# Reading an antibody interface with a peptidylprolyl isomerase

The surface this antibody Fv covers takes in the target's N-terminal loop, neighboring strands bearing lysines, parts of its helices and a loop toward the C-terminus. The target is a peptidylprolyl isomerase from a Pseudobdellovibrionaceae bacterium, possibly one domain of a larger protein. All structures and outcomes here are computed predictions, and none comes from an assay.

Target sequence: MNQPFKVFHILVKHEYEAQDVIKKIHEGMSFTQAAIKFSTCSSARDGGALGSYKPGRFVETFDEAVTVMPMDTISPPIRTQFGFHIILKK

Starting antibody: VH: EVQLVESGGGLVQPKGSLKLSCAASGFTFSRSAMNWVRQAPGKGLEWVARIANKPYNYVTYYADSVKDRFTISRDDSQSMLYLQMNNLKTEDTAMYYCVRSGRNYWGQGTSVTVSS VL: DIQMTQSPASLSASVGETVTITCRASGNIFGDLAWFQQKQGKSPQLLVYNADLLADGVPSRFSGSGSGTQYSLKINSLQPEDFGSYYCQHSADYPYTFGGGTKLEIK

Computed backbone of the complex, before any changes:
Amino acid sequence: MNQPFKVFHILVKHEYEAQDVIKKIHEGMSFTQAAIKFSTCSSARDGGALGSYKPGRFVETFDEAVTVMPMDTISPPIRTQFGFHIILKK
Amino acid sequence: EVQLVESGGGLVQPKGSLKLSCAASGFTFSRSAMNWVRQAPGKGLEWVARIANKPYNYVTYYADSVKDRFTISRDDSQSMLYLQMNNLKTEDTAMYYCVRSGRNYWGQGTSVTVSS
Amino acid sequence: DIQMTQSPASLSASVGETVTITCRASGNIFGDLAWFQQKQGKSPQLLVYNADLLADGVPSRFSGSGSGTQYSLKINSLQPEDFGSYYCQHSADYPYTFGGGTKLEIK
């Protein structure tokens, strides 16, 4: 049974910026603090929170990444028309 | 079925050492961050330490009360979590729980008593 | 460090009543809050994660709510098996602190 989850993201303009943010998270920065500090999306003020997942809620490439990634991990940089996303589902 | 089984608790003198183990089964251990949480007799819960999984580069975190005395580690090939406890104090007396992050599952705990 | 202030510390109620337990964080925790139930002599069990999502197998009479620094656990129509201790925990930043607990006793 699939448990419900919420989606979080960090949006940056360039892939190298996404890799730099991933490195900081790997060095111990929490995802929510990284979102506040680096994300260009308005959700940054909410720790990157995008709310509960529902099918069709996100653009196709983002949605595909969310549905296949494991719980409680971060994604690699995911390209959309908005830039590069680092996604967390939890 | 998820199982977490702690072992290695016991009676130890102050300034002594003890190593706790937690055997995990029923889930992909390497995909979960893992924690130790303790509960002193008759008291509430206290988070002790956390170790991230591989995507988060196995980064470790500690409560201030145990920092530099306790070391959390993991062996993904054997699905084991460990807590090395050094320079133990009477304040470390507690039930120690192994806890999977995310969709939490708690082991039954292993008891540590630090007494002269 | 973010501190969790949980209230009340103890609560007496009868079967069938509705009770509410609250946690206040000293800083924004962005909904990164879990609720746990601990029955006497047993390990804690997850009830609610991400402030308002029920863990698998948890009865729908439990519900979580809140945002920012204020969070609540509501238990509707208390059952005999609901008596015990309840704890909140945030996971917004390190350390992942717990609230002080609420002991829920039968009146």
């Amino acid at each position: 049974m699939n448990q419900p989850f919420k989606v979080f993201h960090i949006l940056v303009k360039h892939e190298y910026e996404a890799q730099d943010v991933i490195k900081k998270i790997h060095e111990g920065m929490s995802f929510t603090q990284a979102a506040i500090k680096f994300s260009t999306c308005s959700s940054a003020r909410d720790g990157g929170a995008l709310g509960s997942y529902k099918p069709g809620r996100f653009v196709e490439t983002f949605d595909e990444a969310v549905t296949v990634m494991p719980m409680d991990t971060i994604s690699p940089p995911i390209r959309t028309q908005f830039g590069f996303h680092i996604i967390l589902k939890k | 079925e998820v199982q977490l089984v702690e072992s290695g608790g016991g009676l130890v003198q102050p300034k002594g050492s003890l190593k706790l183990s937690c055997a995990a089964s029923g889930f992909t251990f390497s995909r979960s961050a893992m924690n130790w949480v303790r509960q002193a007799p008759g008291k509430g819960l206290e988070w002790v330490a956390r170790i991230a999984n591989k995507p988060y580069n196995y980064v470790t975190y500690y409560a201030d009360s145990v920092k530099d005395r306790f070391t959390i580690s993991r062996d993904d090939s054997q699905s084991m979590l460990y807590l090395q406890m050094n320079n133990l104090k009477t304040e470390d007396t507690a039930m120690y729980y192994c806890v999977r992050s995310g969709r939490n599952y708690w082991g039954q705990g292993t008891s540590v008593t630090v007494s002269s | 460090d973010i501190q969790m202030t949980q209230s009340p510390a103890s609560l007496s109620a009868s079967v069938g009543e509705t009770v509410t337990i609250t946690c206040r964080a000293s800083g924004n925790i962005f909904g990164d809050l879990a609720w746990f139930q601990q029955k006497q002599g047993k390990s804690p069990q997850l009830l609610v994660y991400n402030a308002d999502l029920l863990a698998d197998g948890v009865p729908s009479r439990f519900s979580g709510s809140g945002s920012g620094t204020q969070y609540s656990l509501k238990i509707n129509s208390l059952q005999p098996e609901d008596f015990g201790s309840y704890y909140c925990q945030h996971s917004a930043d390190y350390p992942y602190t717990f609230g002080g607990g609420t002991k829920l006793e039968i009146k």

H: and L: mark the antibody's heavy and light chains; unprefixed residues belong to the target. Numbering runs sequentially along each chain. Each mutant is built on, and compared with, the best design so far, called the incumbent.

## 1. What does L:Asn50Gln do in CDR-L2?

Result: The modelled interface improves, and the swap is kept. Glutamine retains the backbone hydrogen bond and packing with Lys6. It gives up a hydrogen bond to the Lys90 backbone but packs against Phe8 and Lys90, while L:Asp32 also gains packing on Lys90. The extra methylene plausibly helps it reach across these strand residues.

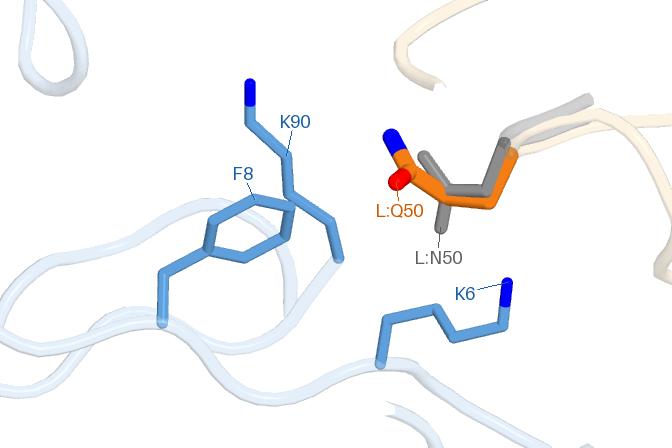
L:Asn50Gln beside Lys6, Phe8 and Lys90, with the old side chain gray, the new one orange and the target's residues blue. Here and below, any dashes link polar atoms that lie close in one sampled model; the text follows the consensus of the predictions, so the two can differ.

## 2. How does L:Tyr49Thr/L:Asp93Gln fare?

Result: Predicted binding is weaker, so the incumbent stays. Framework residue L:Tyr49 hydrogen-bonds to the Pro4 backbone, whereas the shorter threonine makes no steady contact. In CDR-L3, glutamine trades aspartate's hydrogen bond with Ser30 for a glancing touch on Gln33. Either loss could contribute.

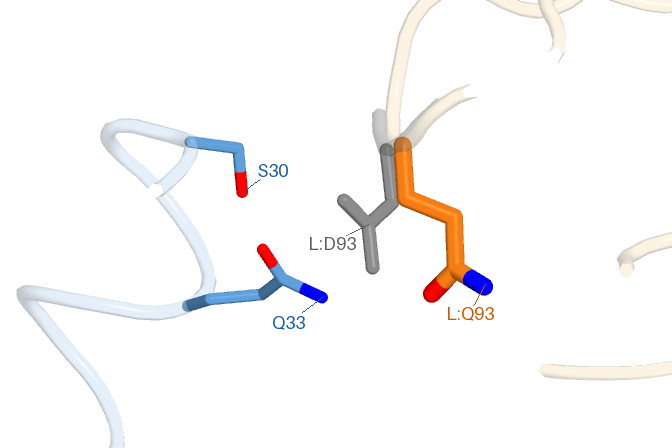
L:Asp93Gln near Ser30 and Gln33.

## 3. What follows from H:Ser32Asp/H:Arg50Ala?

Result: This mutant scores above the incumbent and replaces it. Position H:32, in CDR-H1, has no steady target contact before or after. Alanine in CDR-H2 removes the salt bridge from H:Arg50 to Asp72. The contacts do not explain the gain, and neither swap can be credited alone.

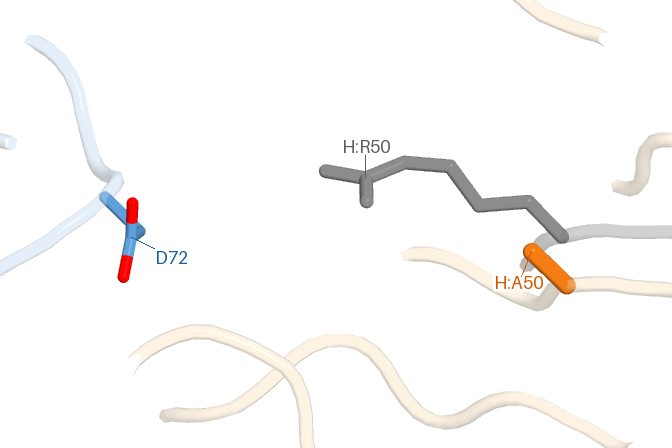
H:Arg50Ala near Asp72.

## 4. What happens with H:Arg103Gly/L:Gln50Trp/L:Leu53Glu?

Result: The mutant is expected to be a much weaker binder and is dropped. The model cannot place it reliably, so its contacts are unknown. Beforehand, H:Arg103 in CDR-H3 only grazes Gln3, but L:Gln50 packs on Lys6 and Lys90, and L:Leu53 on Pro4, Phe5 and Lys6. A bulky ring and a charge may disrupt this CDR-L2 patch, though glycine could also loosen CDR-H3.

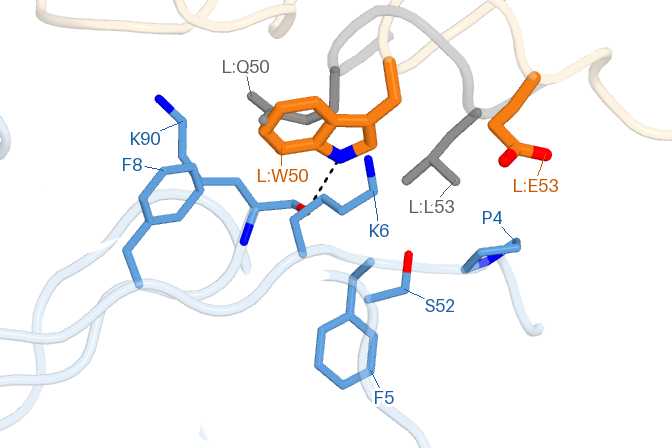
L:Gln50Trp and L:Leu53Glu with Pro4, Phe5, Lys6, Phe8 and Lys90.

## 5. What is the effect of L:Tyr49Ile?

Result: The modelled interface deteriorates sharply, and tyrosine stays. Isoleucine packs on Gln3 but has no hydroxyl to hydrogen-bond with the Pro4 backbone. A new backbone hydrogen bond from L:Ser91 to Lys90 does not compensate. Since threonine also loses the Pro4 bond, the position probably needs tyrosine's reach as well as its polar tip.

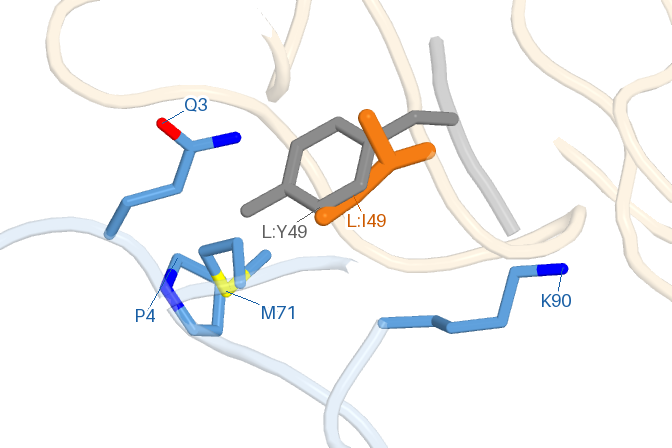
L:Tyr49Ile near Gln3, Pro4, Met71 and Lys90.

## 6. How does H:Tyr56Asn/H:Gly102Ser/L:Gln50Asn compare?

Result: It scores far below the incumbent and is set aside. In CDR-H2, H:Tyr56 packs on His26 and Thr73 and hydrogen-bonds to the Ile74 backbone; asparagine here only skims them. H:102, in CDR-H3, brushes Asp72 as either residue. L:Asn50 regains its bond to the Lys90 backbone but reverses the gain-making swap of mutant 1. The drop cannot be assigned to one change.

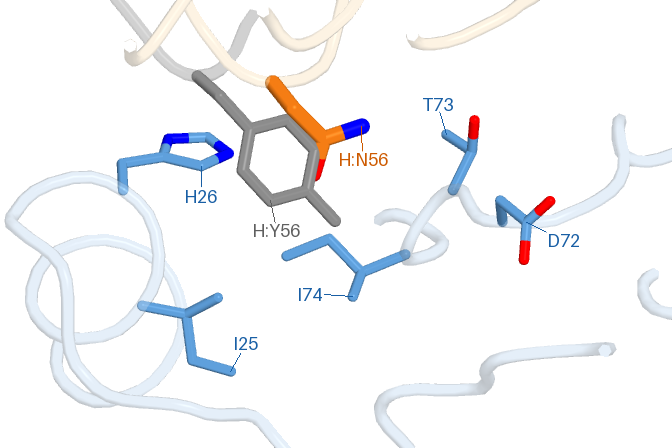
H:Tyr56Asn among Ile25, His26, Asp72, Thr73 and Ile74.

## 7. What does H:Tyr56Asn do alone?

Result: Predicted binding is stronger, making this the new incumbent. Asparagine keeps the Ile74 backbone bond and the packing on His26, and adds a hydrogen bond to His26, although H:Pro55 loses its own. Elsewhere, H:Arg31 bonds to the Val68 backbone, H:Val59 packs on His26 and L:Tyr49 on Pro4.

A compact amide that both donates and accepts hydrogen bonds seems to suit this spot. The drop in mutant 6 therefore likely stems from the accompanying swaps or their combination with this one.

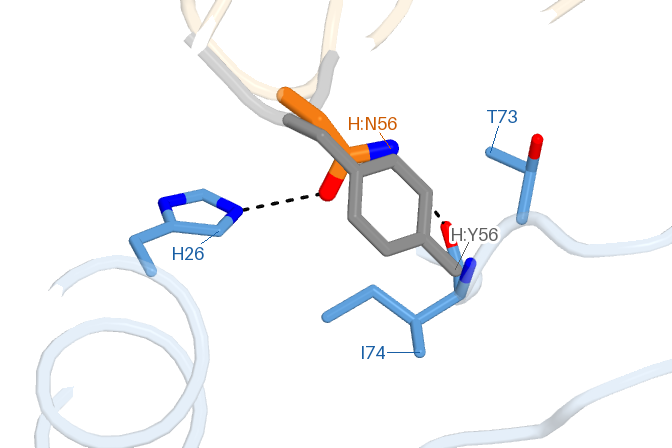
H:Tyr56Asn with His26, Thr73 and Ile74, the old binder laid onto the new pose.

## 8. What does L:Asp32Lys change in CDR-L1?

Result: A much weaker binder is expected, so aspartate remains. Lysine packs on Phe8 and Lys90 and hydrogen-bonds to Thr32, but the salt bridge with Lys90 is gone. Placing a positive charge beside another probably costs more than these contacts return.

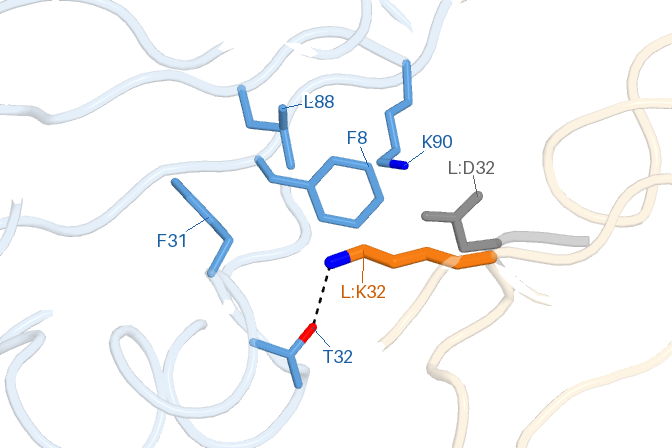
L:Asp32Lys near Phe8, Thr32 and Lys90.

## 9. How does H:Asn56Thr fare?

Result: Predicted binding is far weaker, and the incumbent holds. Threonine scarcely touches His26 and loses the hydrogen bonds to both His26 and Ile74. The H:Arg31 bond to Val68 also disappears. Small and polar is apparently not enough: tyrosine and asparagine can each reach the Ile74 backbone, while this short, branched side chain seems unable to.

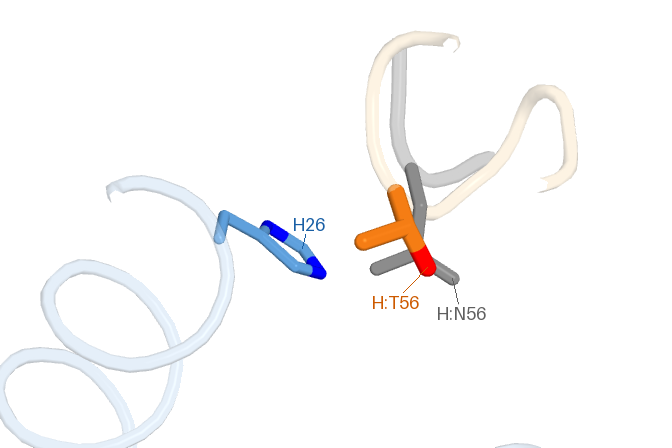
H:Asn56Thr beside His26, the old binder laid onto the new pose.

## 10. What comes of H:Asn57Phe/L:Leu53Val?

Result: The modelled interface deteriorates, and neither swap is kept. Phenylalanine in CDR-H2 packs on His26, which asparagine only brushes. Valine, however, keeps just Pro4 of leucine's three partners, losing Phe5 and Lys6. That lost packing is a plausible cause, though the swaps are not tested separately.

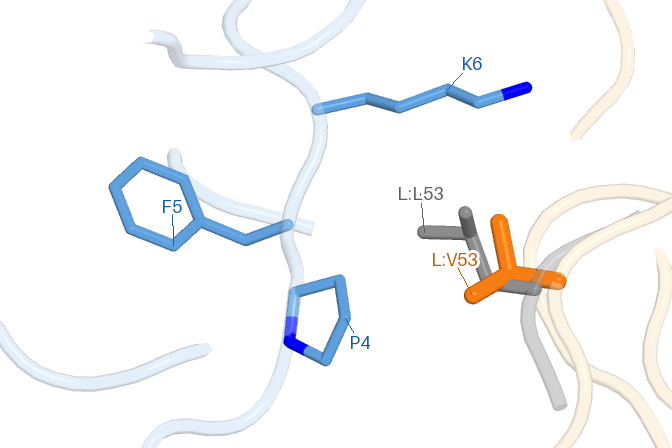
L:Leu53Val beside Pro4, Phe5 and Lys6.

## 11. What does L:Ala92Val do in CDR-L3?

Result: The mutant scores about level with the incumbent, which stays. Alanine lightly touches Ser30 and Thr32; valine packs on Thr32, and L:Ser91 gains a hydrogen bond to Lys90. There seems to be room for a larger side chain, but little reward.

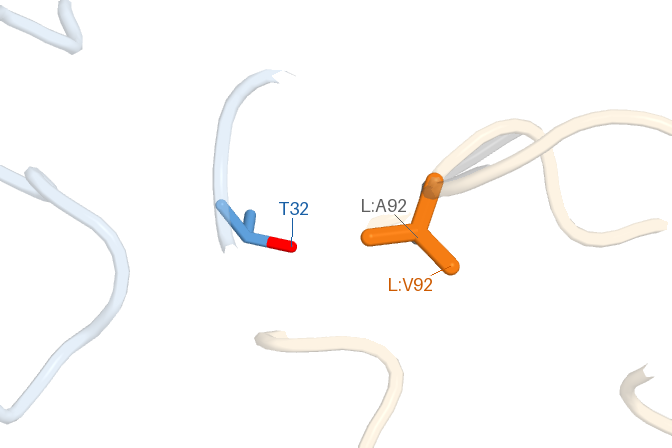
L:Ala92Val beside Thr32.

## 12. What is the effect of L:Asp93Thr?

Result: Predicted binding is essentially unchanged, and the swap is not adopted. Aspartate's packing on Ser30 fades to a light touch, while framework residue H:Tyr61 gains a hydrogen bond to the His26 backbone. A negative charge at L:93 appears dispensable.

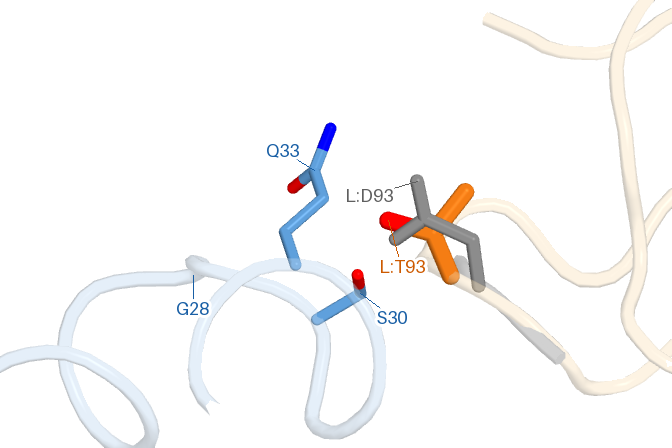
L:Asp93Thr near Gly28, Ser30 and Gln33.

## 13. How does H:Ala50Arg/H:Arg103Thr/L:Asp93Ser compare?

Result: This mutant is expected to be a stronger binder and becomes the incumbent. The restored H:Arg50 forms a salt bridge with Asp72 and hydrogen-bonds to its backbone. H:Thr103 grazes Gln3, where arginine has no steady contact, and L:Ser93 only brushes Ser30. H:Arg31 gains packing on Pro70, and H:Tyr61 engages His26.

The charge pair is an appealing explanation, but no swap is isolated, and mutant 3 improves while losing that same salt bridge.

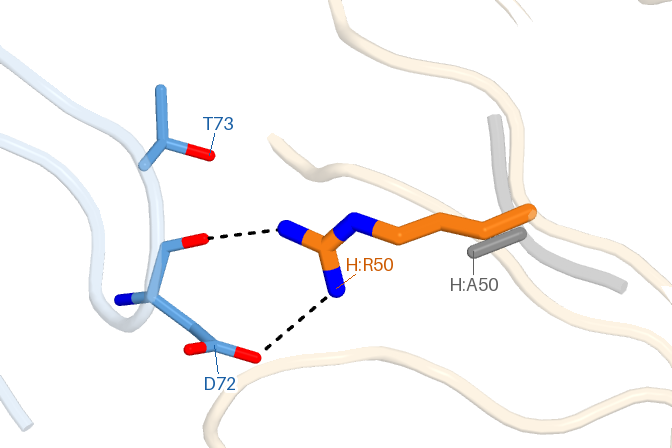
H:Ala50Arg with Asp72 and Thr73.

## 14. What happens with H:Asn57Ser/L:Phe30Trp?

Result: The modelled interface is about as good as before, so the incumbent stands. Serine gives up a faint contact with His26. In CDR-L1, tryptophan preserves phenylalanine's packing on Thr32, Ile36, Asp46 and Gly47 and adds a hydrogen bond to Thr32. This patch seems to accept either aromatic ring.

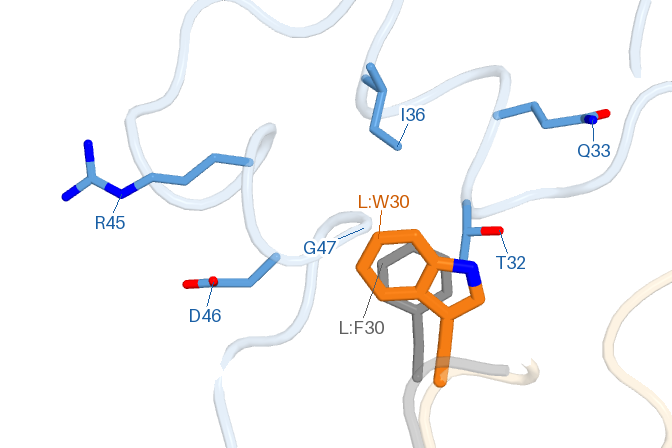
L:Phe30Trp against Thr32, Ile36, Asp46 and Gly47.

## 15. What does H:Asn53Thr do in CDR-H2?

Result: Predicted binding hardly moves, and asparagine stays. It only skims Pro70 and Thr73, and threonine skims Thr73 alone. Such marginal contact probably leaves little to gain or lose.

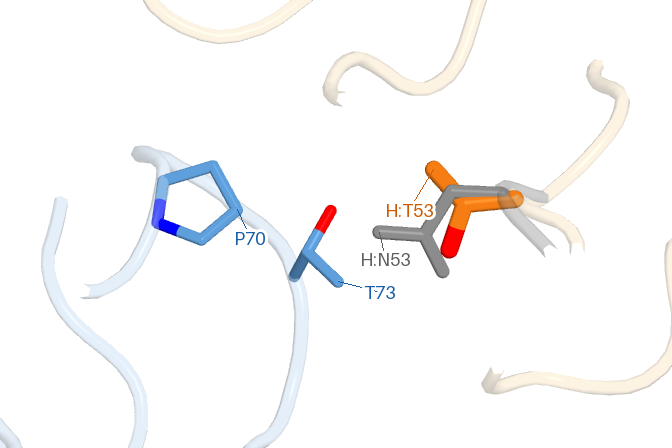
H:Asn53Thr near Pro70 and Thr73.

## The final design

Mutant 13 is the best overall. It scores far above the start, and its interface is modelled with confidence. It carries H:Ser32Asp/H:Tyr56Asn/H:Arg103Thr/L:Asn50Gln/L:Asp93Ser, with H:50 back to its original arginine.

Final antibody: VH: EVQLVESGGGLVQPKGSLKLSCAASGFTFSRDAMNWVRQAPGKGLEWVARIANKPNNYVTYYADSVKDRFTISRDDSQSMLYLQMNNLKTEDTAMYYCVRSGTNYWGQGTSVTVSS VL: DIQMTQSPASLSASVGETVTITCRASGNIFGDLAWFQQKQGKSPQLLVYQADLLADGVPSRFSGSGSGTQYSLKINSLQPEDFGSYYCQHSASYPYTFGGGTKLEIK

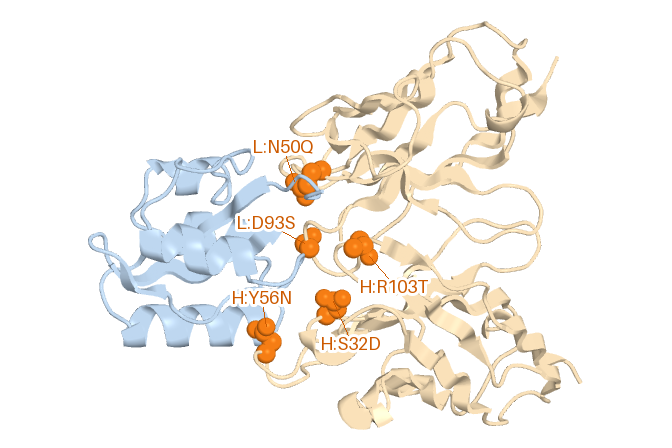
The whole final complex, target pale blue and binder pale orange, with side chains that differ from the start as orange spheres.

## What this target wants

Around the target's lysines and N-terminal loop, the predictions favor an acid at L:32 facing Lys90, glutamine at L:50 against Lys6 and Lys90, and tyrosine at L:49 reaching the Pro4 backbone. The final model also pairs L:Asp52 with Lys6, though that position is never varied. Less directly, the results support leucine at L:53 across Pro4, Phe5 and Lys6, and an aromatic ring at L:30 against Thr32 and Ile36.

On the heavy chain, they favor asparagine at H:56, linking His26 to the Ile74 backbone, with H:Val59 and H:Tyr61 also packing on His26. H:Arg31 meets Val68 and Pro70, and H:Arg50 pairs with Asp72, although their separate worth is unproven. H:53, L:92 and L:93 tolerate the modest swaps tried singly.

The predictions argue against a positive charge at L:32, short branched side chains at L:49 or H:56, and, more tentatively, shrinking L:53 or adding bulk and charge together at L:50 and L:53. Extra contacts alone do not ensure stronger predicted binding, especially when they cost a well-placed hydrogen bond or salt bridge.